The target was methyl-accepting chemotaxis protein III from Ralstonia, possibly just one domain of it: MHEVRTSTGRVSEIVTEIAAASDEQTRGIEQVNVAVAEMGEVTQRNAVLVEEAAAAANSLEEQADLLRNKVSIFKLQ

The starting design was this 93-residue minibinder: SALKAALKKADDYQKEVDKDQAEIRKKLAKNKKELEKLIKMVEEGKLEEVIEPLEKLRKDAKKVKKEVKKFAKKAAKEQKEVLKALKEAKANN

In silico complex, binder last:
Amino acid sequence: MHEVRTSTGRVSEIVTEIAAASDEQTRGIEQVNVAVAEMGEVTQRNAVLVEEAAAAANSLEEQADLLRNKVSIFKLQ
Amino acid sequence: SALKAALKKADDYQKEVDKDQAEIRKKLAKNKKELEKLIKMVEEGKLEEVIEPLEKLRKDAKKVKKEVKKFAKKAAKEQKEVLKALKEAKANN
């Protein structure tokens, strides 16, 4: 009787500890799912920046080249 | 834990990307302002004064193009590493 109660109490403590650990792991996995979704948003933001920055840099280079050509023609005159 | 380490890695990556994006945007804005200044100087007939600044601006514009390409490669590579760490941590729990 006493040993059965002690063994039952020990099993109940172990089950409680397993349930708590399982809840913590579940919350951690949910945080990972959120982080993965956020990585998708970062990917899209990076793609937009790369396209915009490349276009802006190309435009600046073209305008600077045109301006240099104007200066060079004047200098020859 | 592996979960916490992977989540920190994701957070650090996002902060690094944000920093690099901001730096590229600053350099683009700086080059745009310098170009506008030099255009006005040319319109005012100050052609001799723009030669050296214009060559510097062309060089700076080419540098930004290289930085954007380098950013794209680095960000894509590090993102794959972060996603792998997140998925492995998830699978191991």
């Amino acid at each position: 009787m006493h040993e059965v109660r002690t063994s039952t109490g020990r099993v109940s403590e172990i089950v409680t500890e397993i349930a708590a650990a399982s809840d913590e792991q579940t919350r951690g996995i949910e945080q990972v799912n959120v982080a993965v979704a956020e990585m998708g948003e970062v990917t899209q933001r990076n793609a937009v920046l790369v396209e915009e920055a490349a276009a802006a840099a190309n435009s600046l280079e073209e305008q600077a080249d045109l301006l240099r050509n104007k200066v060079s023609i004047f200098k020859l005159q | 834990s592996a979960l916490k380490a992977a989540l920190k890695k994701a957070d650090d990556y996002q902060k690094e990307v944000d920093k690099d994006q901001a730096e590229i945007r600053k350099k683009l804005a700086k080059n745009k302002k310098e170009l506008e200044k030099l255009i006005k100087m040319v319109e005012e007939g100050k052609l001799e004064e723009v030669i050296e600044p214009l060559e510097k601006l062309r060089k700076d514009a080419k540098k930004v193009k290289k930085e954007v390409k380098k950013f794209a490669k680095k960000a894509a590579k590090e993102q794959k590493e972060v996603l792998k760490a997140l998925k492995e941590a998830k699978a191991n729990n």

Let's begin with the site, a long helical surface running roughly from E24 to K75 of the target. It offered hydrophobic side chains such as V32, M39, L49, L60 and L67, with polar T43, R45 and N46 near the middle. The binder laid two helices along it.

Every structure and every effect on binding here was computed, and none was measured. Each candidate was built from the best design so far, which I'll call the reference, and compared with it. Mutations were always in the binder.

## Position 86

The first mutation, L to F at position 86, was predicted to compromise affinity for the target. The leucine had nestled against the target's V32, A35 and V36. With phenylalanine, the complex could not be modelled with confidence, so I can only suggest that the ring was too bulky. The leucine stayed.

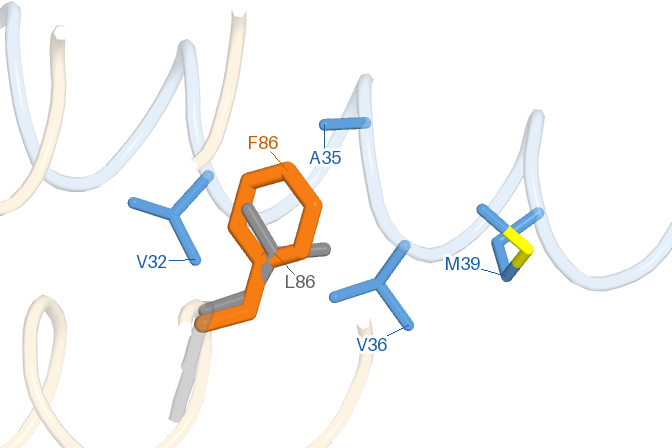
L to F at binder position 86 beside V32, A35, V36 and M39, with the old side chain gray, the new one orange and the target's residues blue. The close-ups each come from a single predicted structure, whose polar contacts are dashed; a bond that most other predictions lack is treated as absent in the text.

## Position 21

Q to R at position 21 greatly strengthened predicted binding. The glutamine had hydrogen-bonded to the target's N46 and leaned on L49. Arginine kept both contacts and also lay against the target's R45, which lost its salt bridge to binder D18. Two nearby positive charges might worry you, but the extra packing apparently outweighed the repulsion. This candidate became the reference.

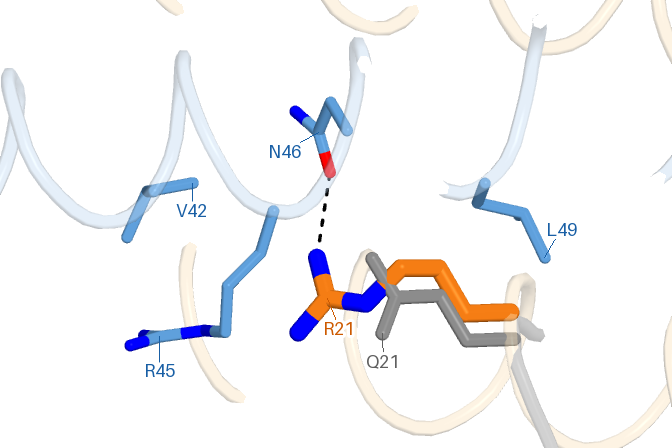
Q to R at position 21, with the target's V42, R45, N46 and L49.

## Position 17

For V to F at position 17, the computed verdict was neutral. The valine had only grazed the target's V42 and N46, and the ring did no more. Added bulk seemed to find no useful surface, and the reference stood.

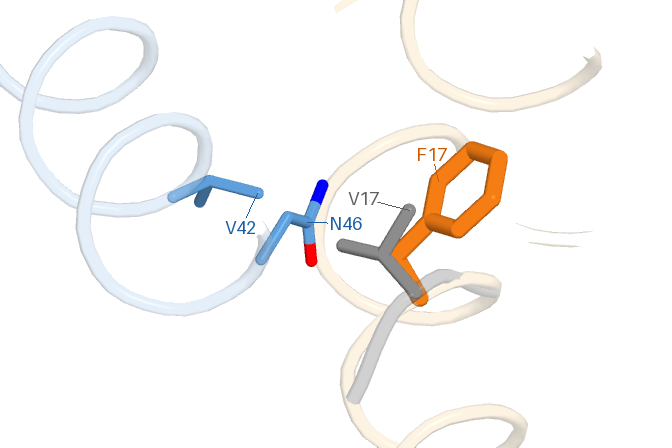
V to F at position 17, with the target's V42 and N46.

## Position 39

The predicted outcome of I to M at position 39 was no real change. Isoleucine had rested on the target's L67, whereas methionine merely brushed Q63 and L67. That contact evidently tolerated some loosening. The mutation was not kept.

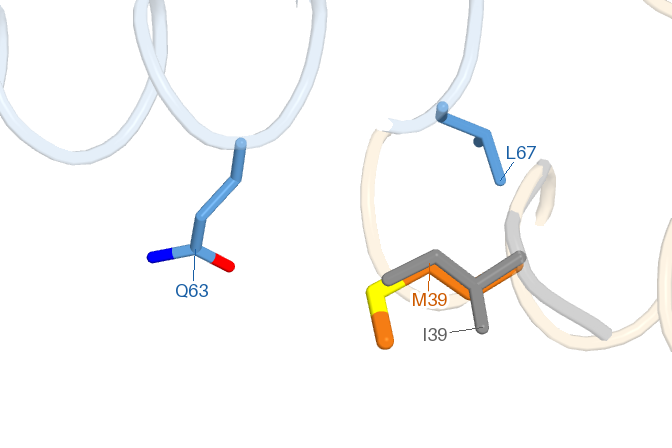
I to M at position 39, with the target's Q63 and L67.

## Position 48

With E to M at position 48, expected binding stayed about level. The glutamate had formed a salt bridge with the target's K75, and methionine found no lasting partner. That bridge, at the end of the site, was probably worth little. The reference stayed put.

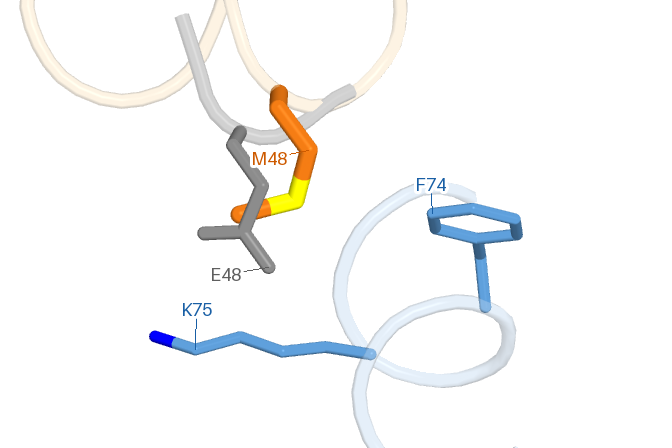
E to M at position 48, with the target's F74 and K75.

## Position 71

The F to Y mutation at position 71 severely compromised predicted affinity. Phenylalanine had covered the target's N46, L49 and V50. Tyrosine hydrogen-bonded to N46 but left the two hydrophobic residues, while binder Y13 and R21 lost their own bonds to N46. One hydroxyl, it appeared, had cost both packing and existing hydrogen bonds. The phenylalanine remained.

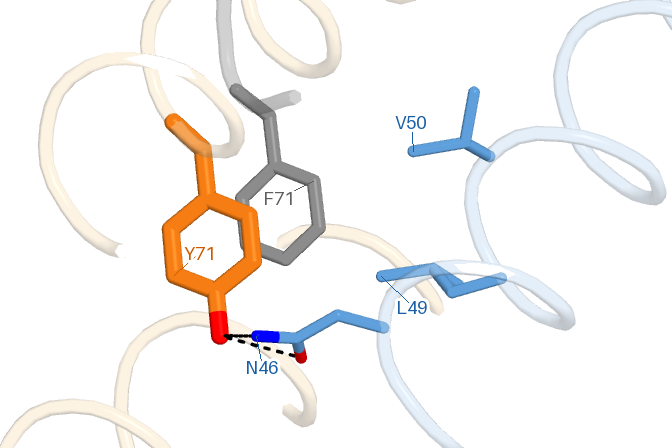
F to Y at position 71, with the target's N46, L49 and V50.

## Position 17 again

V to S at position 17 strengthened modelled binding. Where valine had hardly reached the target, serine hydrogen-bonded to its N46, although a few contacts shifted elsewhere. Recall that phenylalanine had made no difference here, so the position seemed to reward a well-placed polar group more than size. This became the reference, carrying R21 and S17.

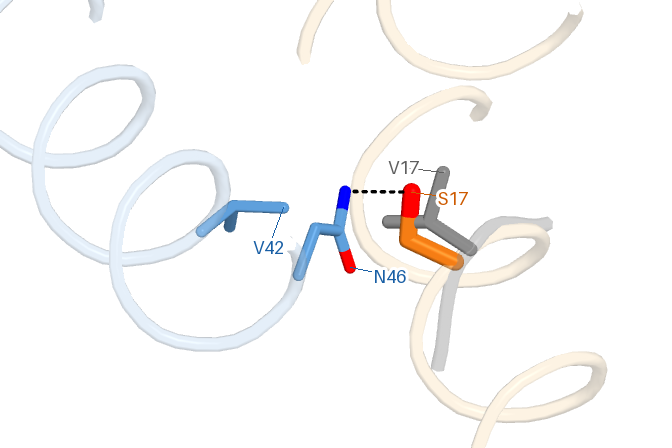
V to S at position 17, with the target's V42 and N46.

## Positions 23, 61 and 79

The next candidate combined E to S at position 23, A to Q at position 61 and Q to E at position 79. The computed verdict was a gain. Position 23 had no stable contact before or after. Position 61 traded packing on the target's E61 for a hydrogen bond to the backbone of L60. Glutamate at 79, like glutamine, lay on the target's M39 and T43 and hydrogen-bonded to T43.

Elsewhere, binder Y13 gained a bond to T43, and packing rearranged around the target's L60. No mutation was tested alone, so none could take the credit. All three entered the reference.

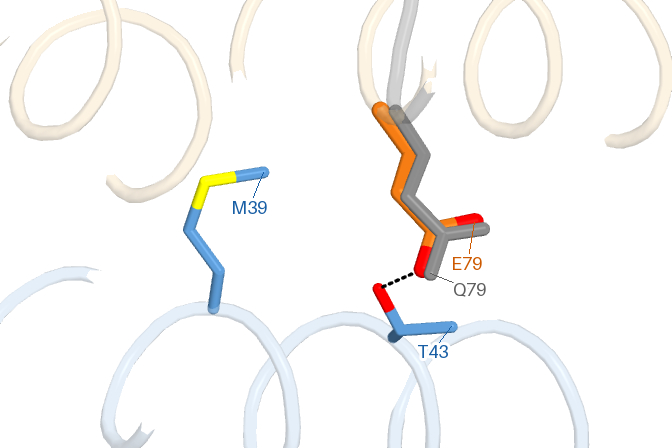
Q to E at position 79, with the target's M39 and T43.

## Position 54

The predicted outcome of L to M at position 54 was a large loss. Leucine had fitted against the target's A64, L67 and R68, and methionine kept only the last two. Perhaps the branched shape filled the space over the small alanine better than a flexible chain could. The leucine was retained.

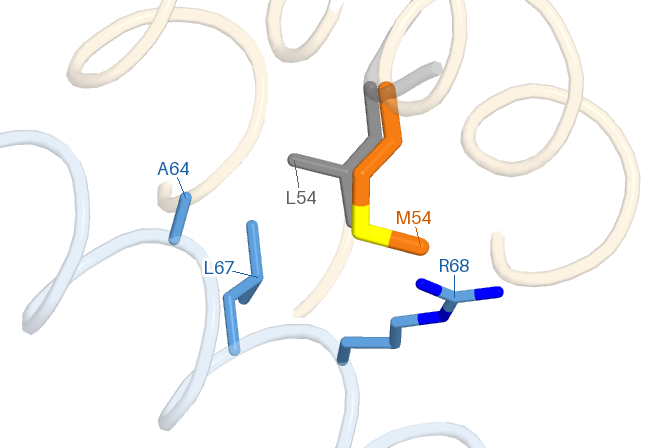
L to M at position 54, with the target's A64, L67 and R68.

## Position 21 again

With R to P at position 21, expected binding fell steeply. Proline still touched the target's L49 but gave up arginine's contacts with R45 and N46. Binder S17 also lost its bond to N46, and the return of binder D18's salt bridge did not compensate. The shorter, nonpolar side chain was a likely cause, and proline may also have strained the helix. The arginine stayed.

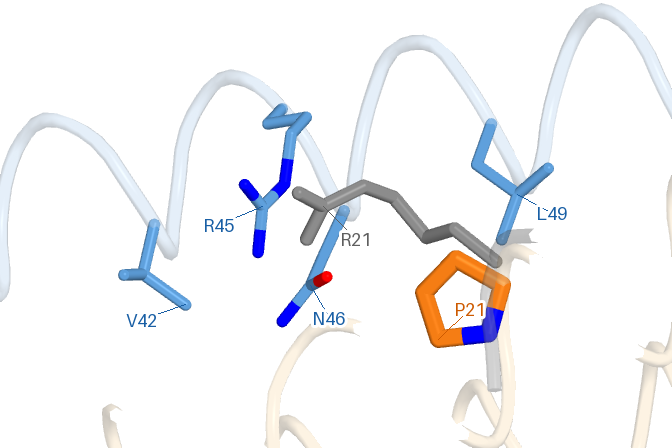
R to P at position 21, with the target's V42, R45, N46 and L49.

## Positions 28, 35 and 38

Together, L to Y at position 28, L to N at position 35 and L to I at position 38 sharply compromised predicted affinity. Residue 28 shifted from the target's A53 and A57 to A53 and A56. Leucine 35 had spanned the target's L60, Q63 and A64; asparagine kept L60 and hydrogen-bonded to Q63, but lost A64. Residue 38 only skimmed the target's L67 either way. Thinner hydrophobic coverage was a plausible cause, though I can't assign it to one mutation. None was kept.

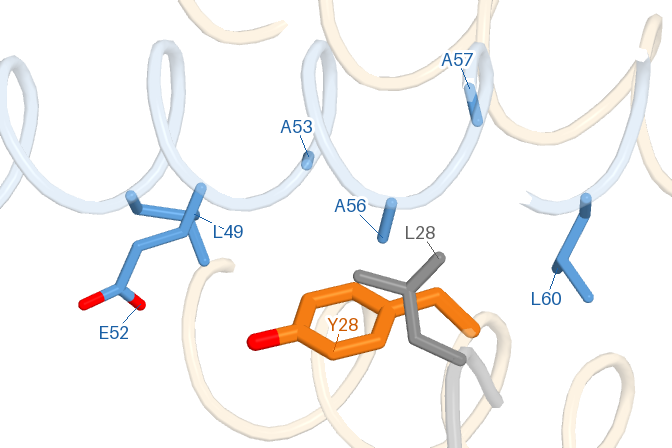
L to Y at position 28, with the target's L49, E52, A53, A56, A57 and L60.

## Position 93

N to S at position 93 left modelled binding essentially unchanged. In the binder's terminal loop, asparagine had touched the target's Q25 and hydrogen-bonded to its backbone. Serine kept a backbone hydrogen bond with Q25, which may have been enough. The reference stood.

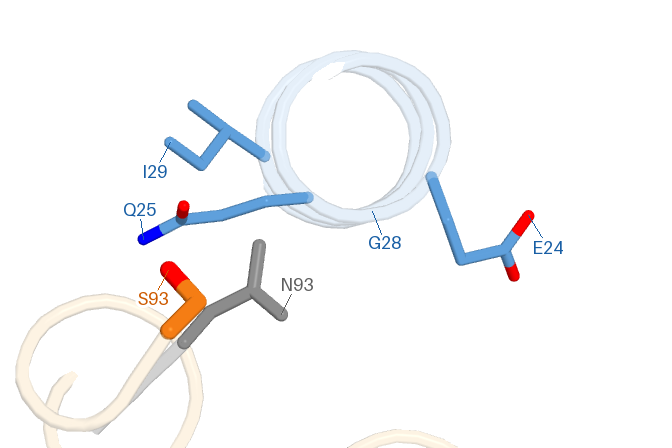
N to S at position 93, with the target's E24, Q25, G28 and I29.

## Position 55

For E to M at position 55, the computed verdict was a heavy loss. Glutamate had only glanced off the target's R68, and methionine made no persistent contact. The contacts did not explain so large an effect, though the negative charge may have eased the repulsion between binder R58 and target R68. The glutamate stayed.

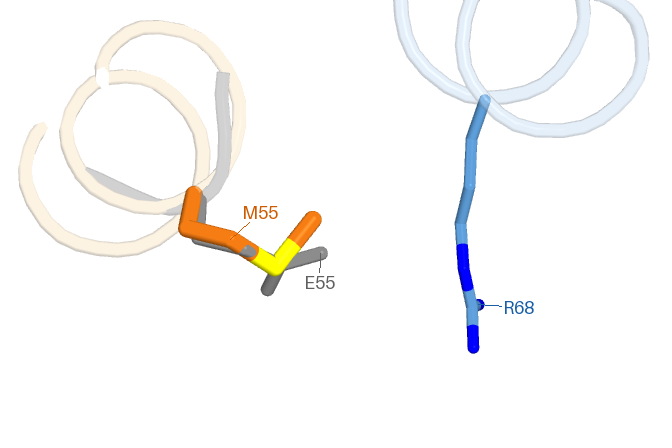
E to M at position 55, with the target's R68.

## Position 14

The predicted outcome of Q to I at position 14 was little change. Isoleucine kept glutamine's packing on the target's V42 and added E38, while binder E79 slipped off the target's M39. Hydrophobic contact with a charged residue presumably offered little, and the mutation was dropped.

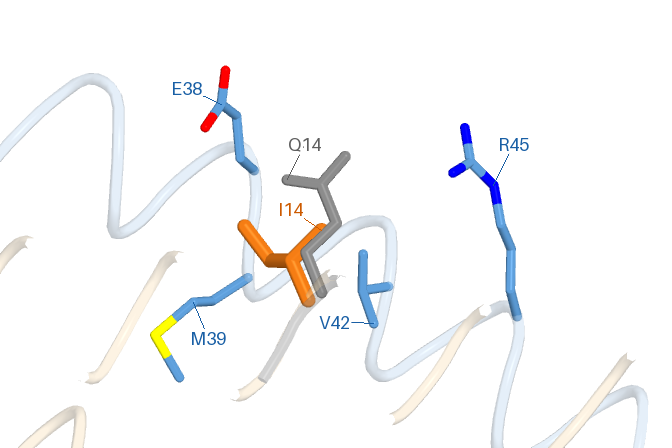
Q to I at position 14, with the target's E38, M39, V42 and R45.

## Position 13

With Y to F at position 13, expected binding held steady. The ring still lay on the target's M39 and V42, but the hydrogen bonds to T43 and N46 disappeared with the hydroxyl. Those bonds therefore looked dispensable. The reference kept its tyrosine.

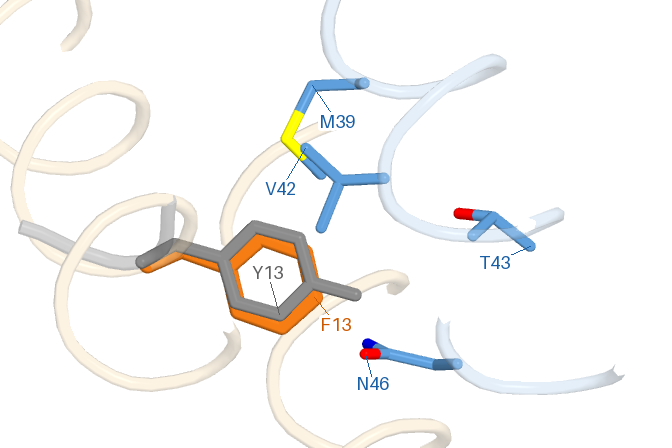
Y to F at position 13, with the target's M39, V42, T43 and N46.

## Positions 7, 13 and 21

Combining L to Y at position 7, Y to F at position 13 and R to L at position 21 badly compromised predicted affinity. Residue 7 kept its contact with the target's Q31, adding a bond to that backbone and packing on A35. Residue 13 again lost its hydrogen bonds. Leucine at 21 held only the target's L49, letting go of R45 and N46, while binder I24 and F71 came off L49.

The mutation at 13 had been neutral alone, and the lost contacts at 21 echoed proline's. That made position 21 my suspect, without clearing position 7. The reference was unchanged.

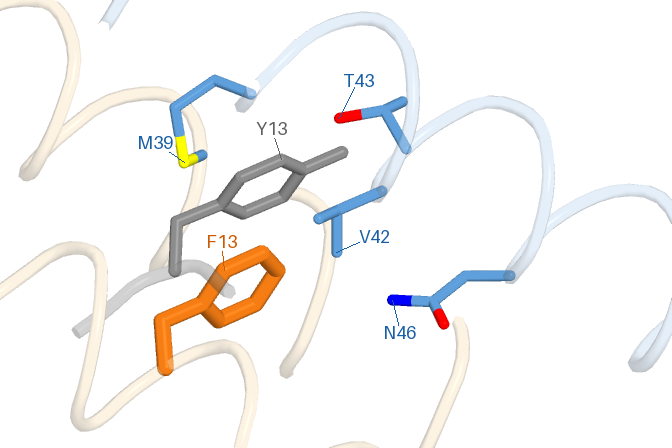
Y to F at position 13, with the target's M39, V42, T43 and N46.

## What the target wanted

The best design overall was the reference reached with the mutations at 23, 61 and 79: SALKAALKKADDYQKESDKDRASIRKKLAKNKKELEKLIKMVEEGKLEEVIEPLEKLRKDQKKVKKEVKKFAKKAAKEEKEVLKALKEAKANN

It carried S17, R21, S23, Q61 and E79. Its interface was modelled with confidence, and it was predicted to bind far better than the starting design.

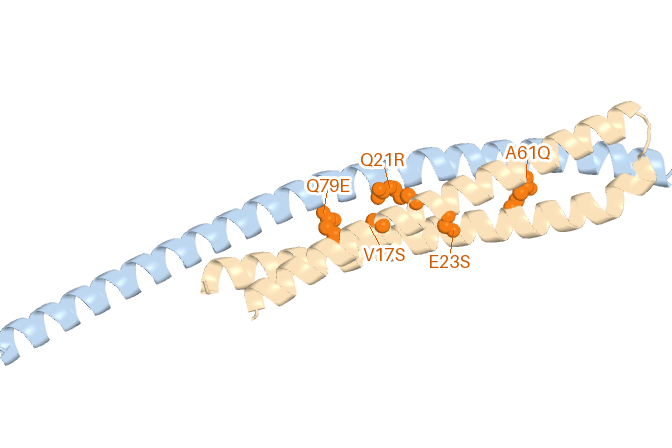
The whole final complex, with the target pale blue, the binder pale orange and side chains that differ from the start as orange spheres.

So what did the predictions favor? Around the target's N46, they favored a small hydrogen-bonding serine at binder position 17 and a long arginine at 21 that also reached R45 and L49. For the hydrophobic patches, they favored phenylalanine at 71 over L49 and V50, leucine at 54 over A64 and L67, and, less certainly, leucine at 86 over V32, A35 and V36. Glutamate at 55 was worth keeping, for unclear reasons. The leucines at 28 and 35, like the trio of S23, Q61 and E79, had support only as groups.

Positions 13, 14, 39, 48 and 93 tolerated the substitutions tried. The predictions argued against shorter nonpolar residues at 21, a hydroxyl on the ring at 71, methionine at 54 or 55, and a bulky ring at 86. Broadly, they favored polar contacts that left the existing hydrophobic packing in place.